An arginine on a helix of the target, an SS18 N-terminal domain-containing protein from Percomorphaceae, sets a positive charge amid the tyrosines and other nonpolar side chains of this binding site.

Target sequence: MSVAFPSARPRTKGEVTPQSIQKMLDENHHLIQCIMDYQSKGKTAECTQYQQILHRNLVYLATIADSNQNMQSPPSHPSPTHTS

Starting nanobody: QVQLQESGGGLVQAGGSLRLSCAASGHISSILRVGWFRQAPGKEREFVGAIIWSDGKPSYADSVKDRFTISRDNAKNTVYLEMNNLKPEDTAVYYCAADTPDGGYGTGEDAYDYWGQGTQVTVSS

Co-folded model of the target and the binder:
């Protein structure tokens, strides 16, 4: 991980804490509200930057979820029921 | 290929005000948002606020929400951080950063791929 200014390529790294994840979820909630508001007004172009940020956040969360399944498996609570 | 340069830092008395500037150049059409971050000595860099490039809507960390204002001058490709009612705990190096589509994934500062060199703000009591 580096805070130097490298080439423009994706990274999925940073300190993962419950607090940092919660902040991203709060950010996603706000981005979605802005997108929905602009879309309801027919302002699709205004959504673009919000959608790009949201998309990257969602990719990050999916990447973290994949990594955590390999590292932390023993639940102390029942898992949610899966759809099937 | 976005370059950012902060300016406007300095020494100010508690209760005072200061306006920082972040001038953007290069491929500015790729900017999604500009964020302000700060790092006090011995502490981790923390988010201050950000502004969406296209519509100029700002957002702020709770710690500064009622005292700081972020705005954009479209004609100059410059983002401002206006800081009011400054407190000694606002002392830090302030950075601006740009988030572009080619940036990395991550939370907080990890989402931003172009950074200025920082400007020192010192608030004396």
């Amino acid at each position: 991980m580096s805070v130097a200014f490298p080439s423009a390529r994706p990274r999925t790294k940073g300190e993962v804490t419950p607090q940092s994840i919660q902040k991203m979820l709060d950010e996603n909630h706000h981005l979605i509200q802005c997108i929905m508001d602009y879309q309801s007004k027919g302002k699709t172009a205004e959504c673009t930057q919000y959608q790009q940020i949201l998309h990257r956040n969602l990719v990050y969360l999916a990447t973290i979820a994949d990594s955590n399944q390999n590292m932390q498996s023993p639940p102390s609570h029942p898992s949610p029921t899966h759809t099937s | 290929q976005v370059q950012l340069q902060e300016s406007g830092g300095g020494l100010v008395q508690a209760g005072g005000s200061l306006r920082l500037s972040c001038a953007a150049s290069g491929h500015i059409s790729s900017i999604l948002r500009v964020g302000w971050f700060r790092q006090a000595p011995g502490k981790e860099r923390e988010f201050v606020g950000a502004i969406i490039w296209s519509d100029g809507k700002p957002s702020y960390a709770d710690s500064v929400k009622d005292r700081f204002t972020i705005s954009r001058d479209n004609a100059k490709n410059t983002v401002y951080l206006e800081m009011n009612n400054l407190k000694p705990e606002d002392t830090a190096v302030y950075y601006c950063a740009a988030d572009t589509p080619d940036g990395g994934y991550g939370t907080g500062e990890d989402a931003y791929d172009y950074w200025g060199q920082g400007t020192q703000v010192t608030v004396s009591s």

The nanobody initially meets this arginine, target R56, through CDR3. All structures and binding outcomes here are computed, not measured. Each variant alters the working design, the best binder so far, and is compared with it.

## Variant 1

Binder L32 rests against target Q49, Q52 and I53, while binder T100 grazes R56. What does L32I/T100E do?

Prediction: This is expected to be a stronger binder and becomes the working design. I32 keeps the packing, and backbone hydrogen bonds now link E100 to target R56, and binder G104 and D110 to target R11. CDR3 may sit better, though neither substitution is isolated.

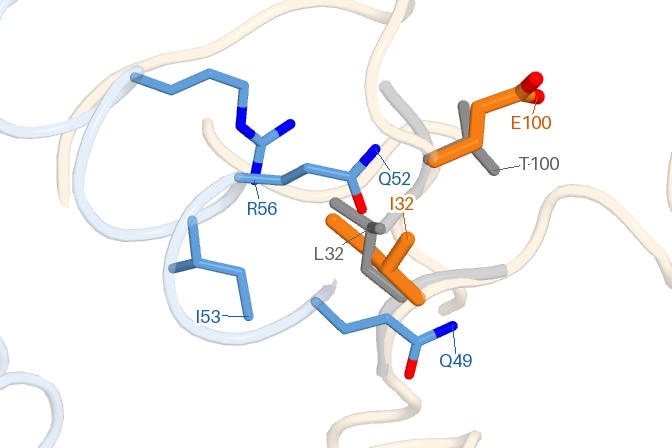
L32I/T100E, old side chains gray and new orange, with target Q49, Q52, I53 and R56 in blue. Dashes in these pictures mark polar contacts in a single prediction; the text counts only contacts that most of the models share.

## Variant 2

Binder S59 in CDR2 has no steady contact, whereas D99 in CDR3 forms a salt bridge with target R56. How does S59I/D99P fare?

Prediction: A far weaker binder is expected, with no reliable pose. Proline removes the charge and constrains the backbone, and either could hurt.

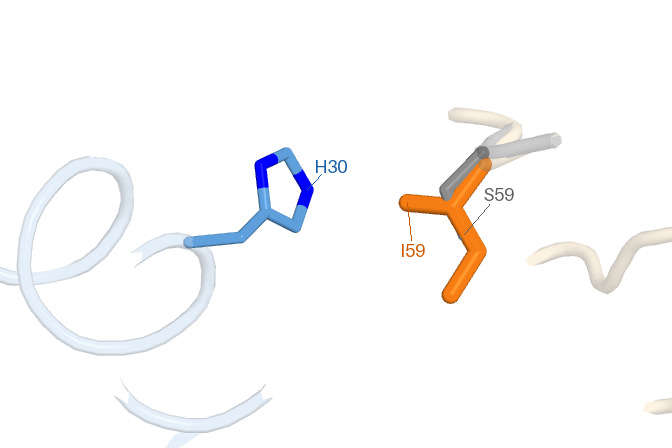
S59I near target H30, overlaid on the earlier pose.

## Variant 3

D99N/D110E neutralizes the binder's partner for target R56 and lengthens an acid touching target R11. What follows?

Prediction: The variant is expected to bind far more weakly and cannot be placed confidently. Asparagine keeps aspartate's shape, so lost charge is a plausible cause, although E110 may contribute.

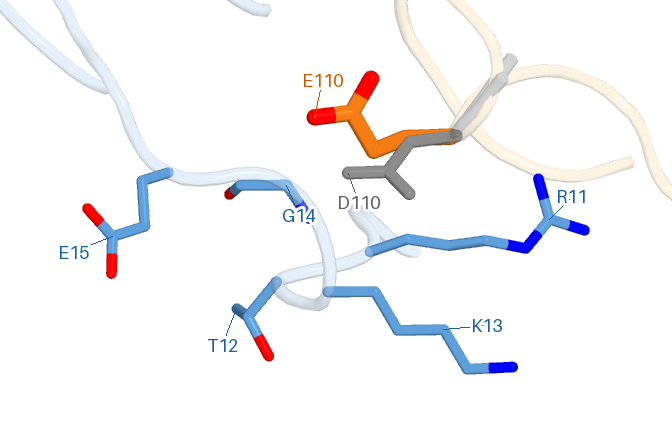
D110E beside target R11 to E15, overlaid on the earlier pose.

## Variant 4

In CDR2, I52 leans on target Y50 and S54 hydrogen-bonds to target Q49. What comes of I52L/S54P?

Prediction: Expect a much weaker binder, its position uncertain. Proline lacks serine's hydroxyl and backbone NH, which may undo the bonds to Q49.

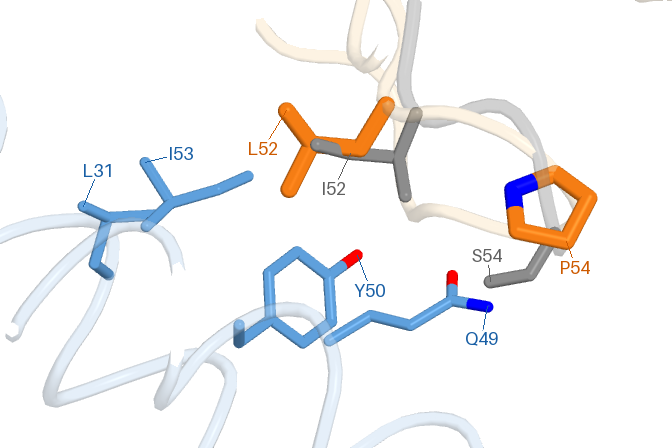
I52L/S54P with target Q49, Y50 and I53.

## Variant 5

Binder D55 hydrogen-bonds to target Y38 and Y50, and binder P101 touches Q52. What about D55Y/P101D?

Prediction: It is expected to be a far weaker binder, and no convincing complex emerges. A bulky ring probably cannot replace a carboxylate accepting bonds from tyrosine hydroxyls, though D101 could also hurt.

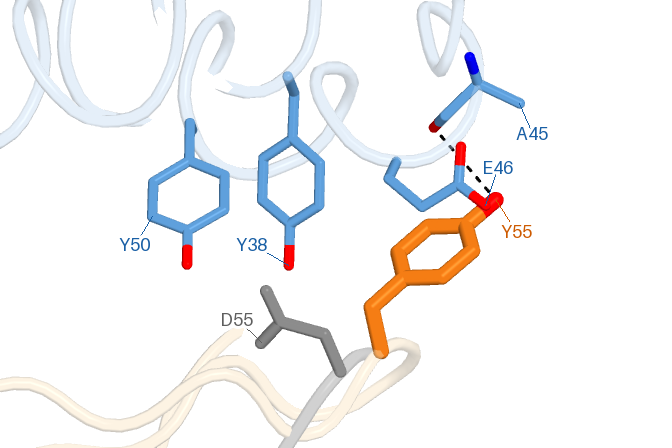
D55Y with target Y38 and Y50.

## Variant 6

Target R11 holds binder G104 by a backbone hydrogen bond and binder D113 by a salt bridge. Does G104A/D113E matter?

Prediction: Binding is expected to be about the same, so the working design stays. The pose shifts, both bonds disappear, and A104 brushes target R56. The contacts do not explain why the losses cost so little.

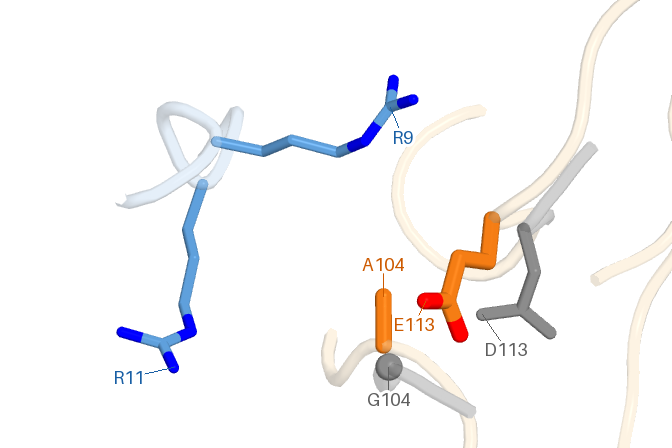
G104A/D113E with target R9 and R11.

## Variant 7

Binder G104 and Y105 make backbone hydrogen bonds with target R11, and Y105 also lies against target A8 to P10, R56, V59 and Y60. How does G104P/Y105W compare?

Prediction: A weaker binder is expected. P104 touches R11 and W105 keeps the helix contacts, but both bonds and the A8 to P10 packing vanish. The stiffer, bulkier pair may fit the target loop poorly.

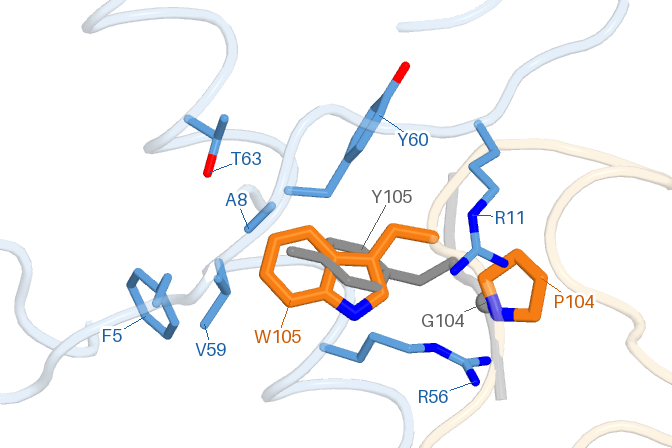
G104P/Y105W with target A8, R11, R56, V59 and Y60.

## Variant 8

Binder I52 contacts target Y50, and binder Y112 has a backbone hydrogen bond to R11. What does I52D/Y112F bring?

Prediction: This is expected to be a much weaker binder, without a trustworthy pose. Burying a charge against an aromatic ring seems the likelier problem.

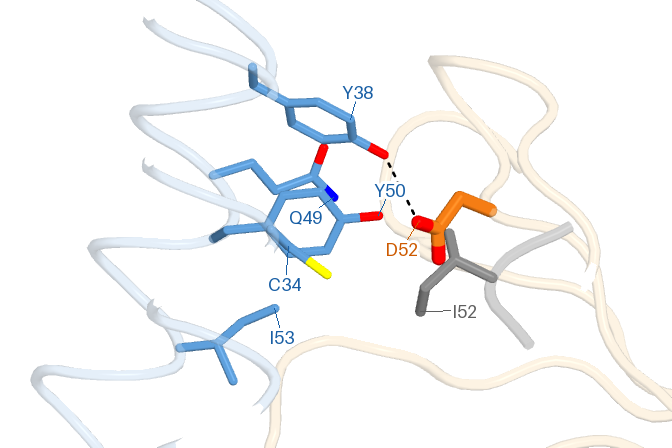
I52D with target Y38, Y50 and I53.

## Variant 9

Binder S54 hydrogen-bonds to target Q49, while binder D110 touches R11 and makes a backbone bond to it. What happens with S54N/D110F?

Prediction: The result is expected to be a stronger binder and is carried forward. N54 preserves the Q49 bonds, and F110 lies against target R11 and G14. Binder I52 also reaches Q49, although some CDR3 contacts lapse. The ring may cover the target loop better, but the credit cannot be divided.

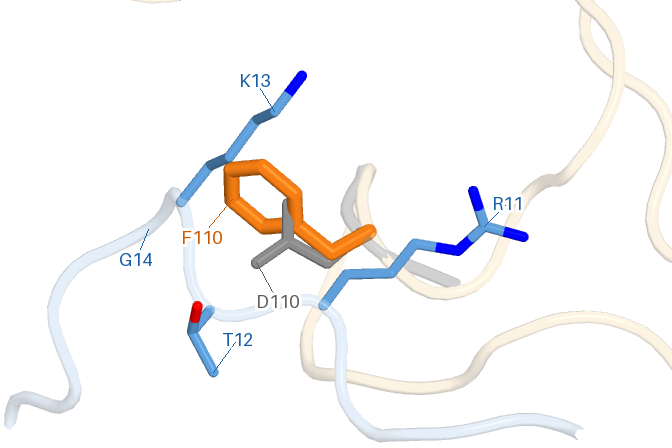
D110F with target R11 to G14.

## Variant 10

In CDR1, R33 pairs with target E27 and touches I53, close to the like charge of R56. Binder N54 bonds to Q49. How does R33K/N54D do?

Prediction: A far weaker binder is expected, with no dependable placement. Lysine may lack arginine's reach, or aspartate may suit Q49 poorly.

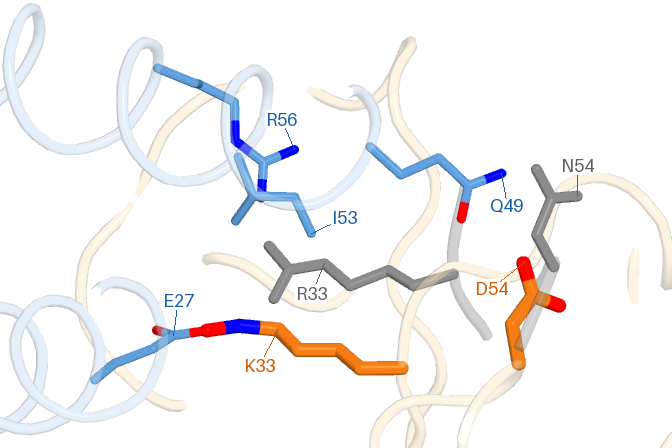
R33K/N54D with target E27, Q49, I53 and R56.

## Variant 11

N54V/D113Q replaces the binder's amide bonded to target Q49 and its acid paired with target R11. What is the effect?

Prediction: It is expected to be a weaker binder. V54 contacts target A45, E46 and Q49, keeping only the backbone bond, while Q113 skims R56. Binder Y105 also loses its bond to R11, so the added packing apparently fails to repay the polar losses.

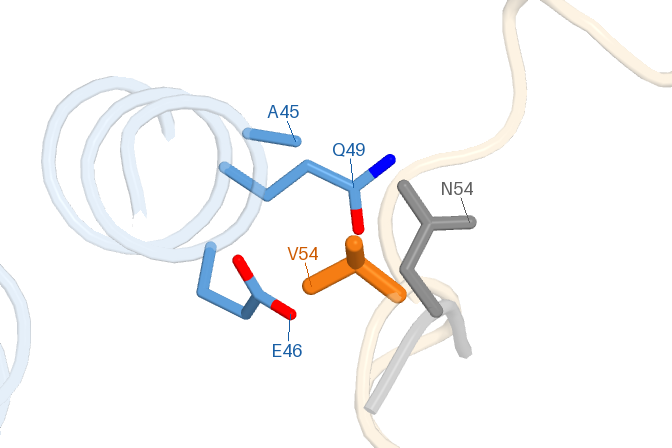
N54V with target A45, E46 and Q49.

## Variant 12

Binder R33 pairs with target E27, D55 bonds to target Y38 and Y50, and T107 nestles against target S20, M24 and Y60. What does R33K/D55N/T107S yield?

Prediction: Expect a much weaker binder that finds no clear pose. Each substitution is conservative, but together they may loosen several patches at once.

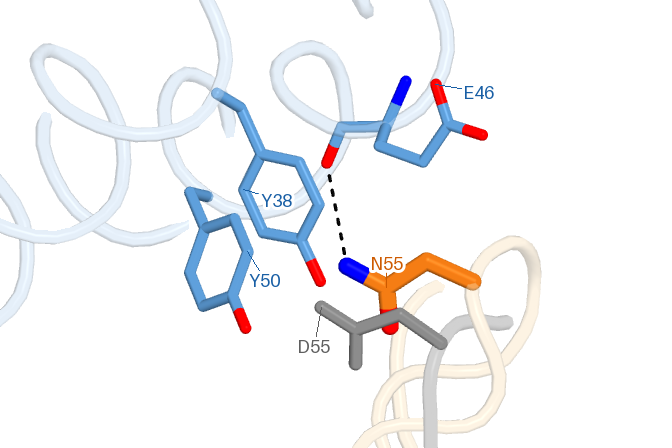
D55N with target Y38, E46 and Y50.

## Variant 13

Binder D102 and G103 lack steady contacts, while R33 bridges to target E27. What about R33Q/D102S/G103A?

Prediction: The variant is expected to bind far more weakly, its pose unresolved. Glutamine cannot form the salt bridge, a likely cause, though CDR3 may also change shape.

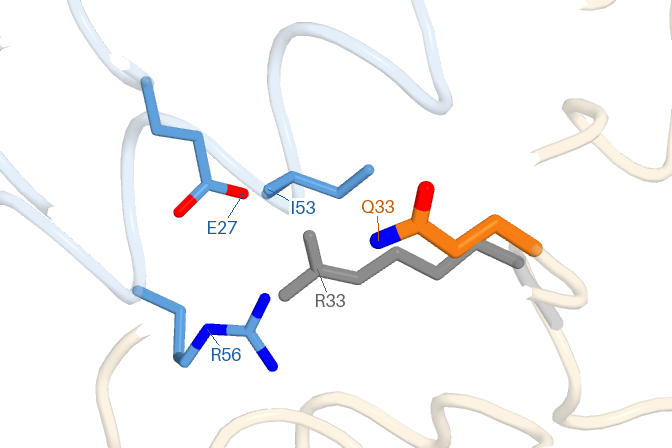
R33Q with target E27, I53 and R56.

## Variant 14

Binder D99 pairs with target R56, and binder F110 covers R11 and G14. How does D99E/F110E fare?

Prediction: A much weaker binder is expected, with no credible complex. Position 99 keeps its charge, so suspicion falls on the lost ring.

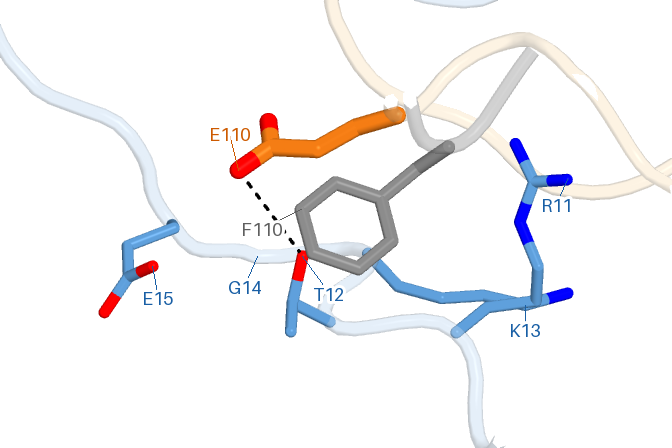
F110E with target R11 to E15.

## Variant 15

R33V/W53E changes the binder's partner for target E27 and a CDR2 tryptophan that hardly reaches target Q49. What results?

Prediction: This is expected to be a far weaker binder, and its placement is unreliable. Valine offers neither length nor charge, which again suggests that R33 matters.

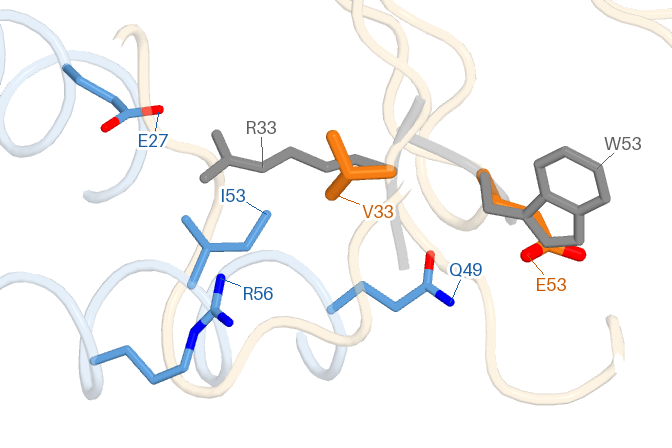
R33V/W53E near target E27, Q49, I53 and R56, overlaid on the earlier pose.

## Variant 16

Target R56 holds binder D99 by a salt bridge and E100 by a backbone bond. Binder G104 now only grazes target R9, R11 and R56. What does D99E/E100T/G104D do?

Prediction: A stronger binder is expected, and it becomes the working design. E99 keeps the bridge and adds packing, while the restored T100 keeps the backbone bond. D104 forms salt bridges with target R11 and K13, and binder P101, G103 and D104 gain backbone bonds to R56. An acid plausibly suits this basic loop, though the substitutions act together.

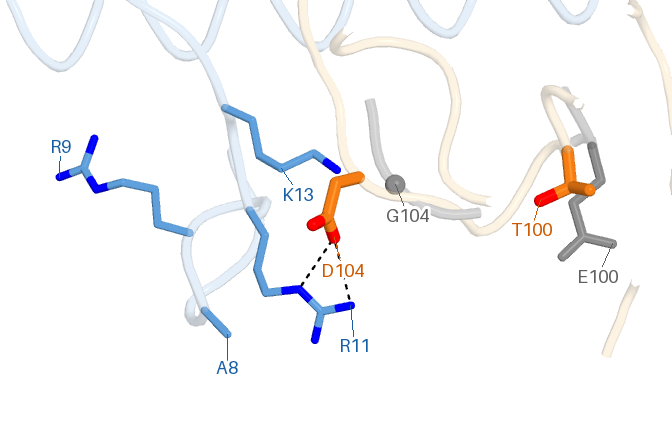
E100T/G104D with target A8, R9, R11 and K13.

## Variant 17

Binder N54 contacts target Q49, and binder F110 now rests on K13 and G14. How does N54L/F110D compare?

Prediction: It is expected to be a far weaker binder. L54 keeps the backbone bond to Q49 and adds target E46, but D110 scarcely meets the loop. Binder D104 loses target K13, and binder K57 loses target Y38. The ring may have helped position K13, although L54 could share the blame.

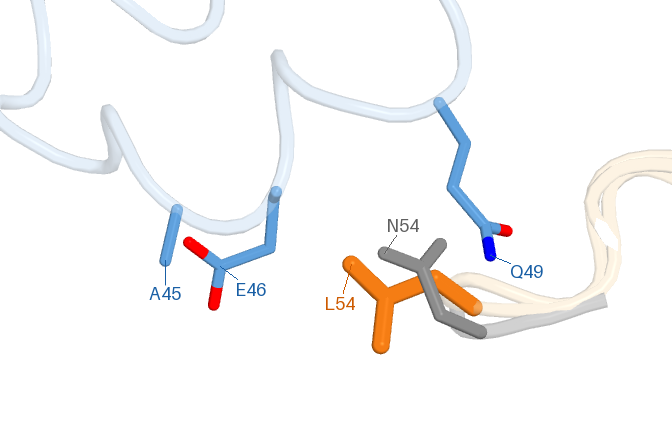
N54L with target A45, E46 and Q49.

## What the target wants

The best design is variant 16, which carries L32I/S54N/D99E/G104D/D110F. It is expected to be a far stronger binder than the start, with a confidently modelled interface.

Final sequence: QVQLQESGGGLVQAGGSLRLSCAASGHISSIIRVGWFRQAPGKEREFVGAIIWNDGKPSYADSVKDRFTISRDNAKNTVYLEMNNLKPEDTAVYYCAAETPDGDYGTGEFAYDYWGQGTQVTVSS

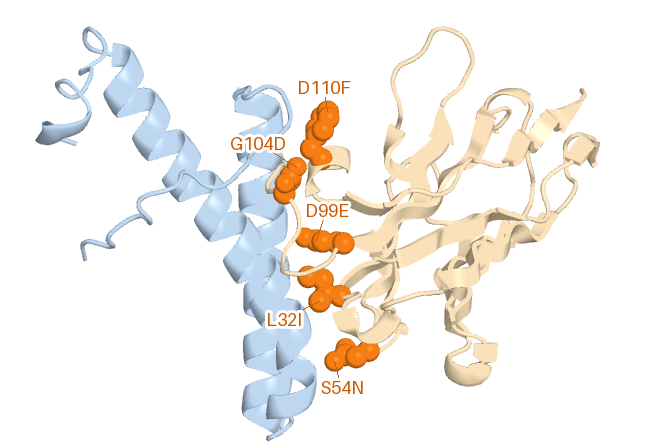
The final complex, target pale blue and binder pale orange, with side chains that differ from the start as orange spheres.

The predictions favor a CDR3 that surrounds target R56 with backbone hydrogen bonds and an acid at 99, and offers another acid at 104 to target R11 and K13. Packing comes from tyrosine at 105, threonine at 107 and phenylalanine at 110.

In CDR1 and CDR2, they favor branched nonpolar residues at 32 and 52, arginine at 33 for target E27, a small neutral polar residue at 54 for target Q49, and aspartate at 55 for target Y38 and Y50.

They disfavor replacing binder R33, I52 or D55, neutralizing 99, returning an acid to 110, and putting proline at 54, 99 or 104. Because every variant combines substitutions, these preferences at single positions remain inferences.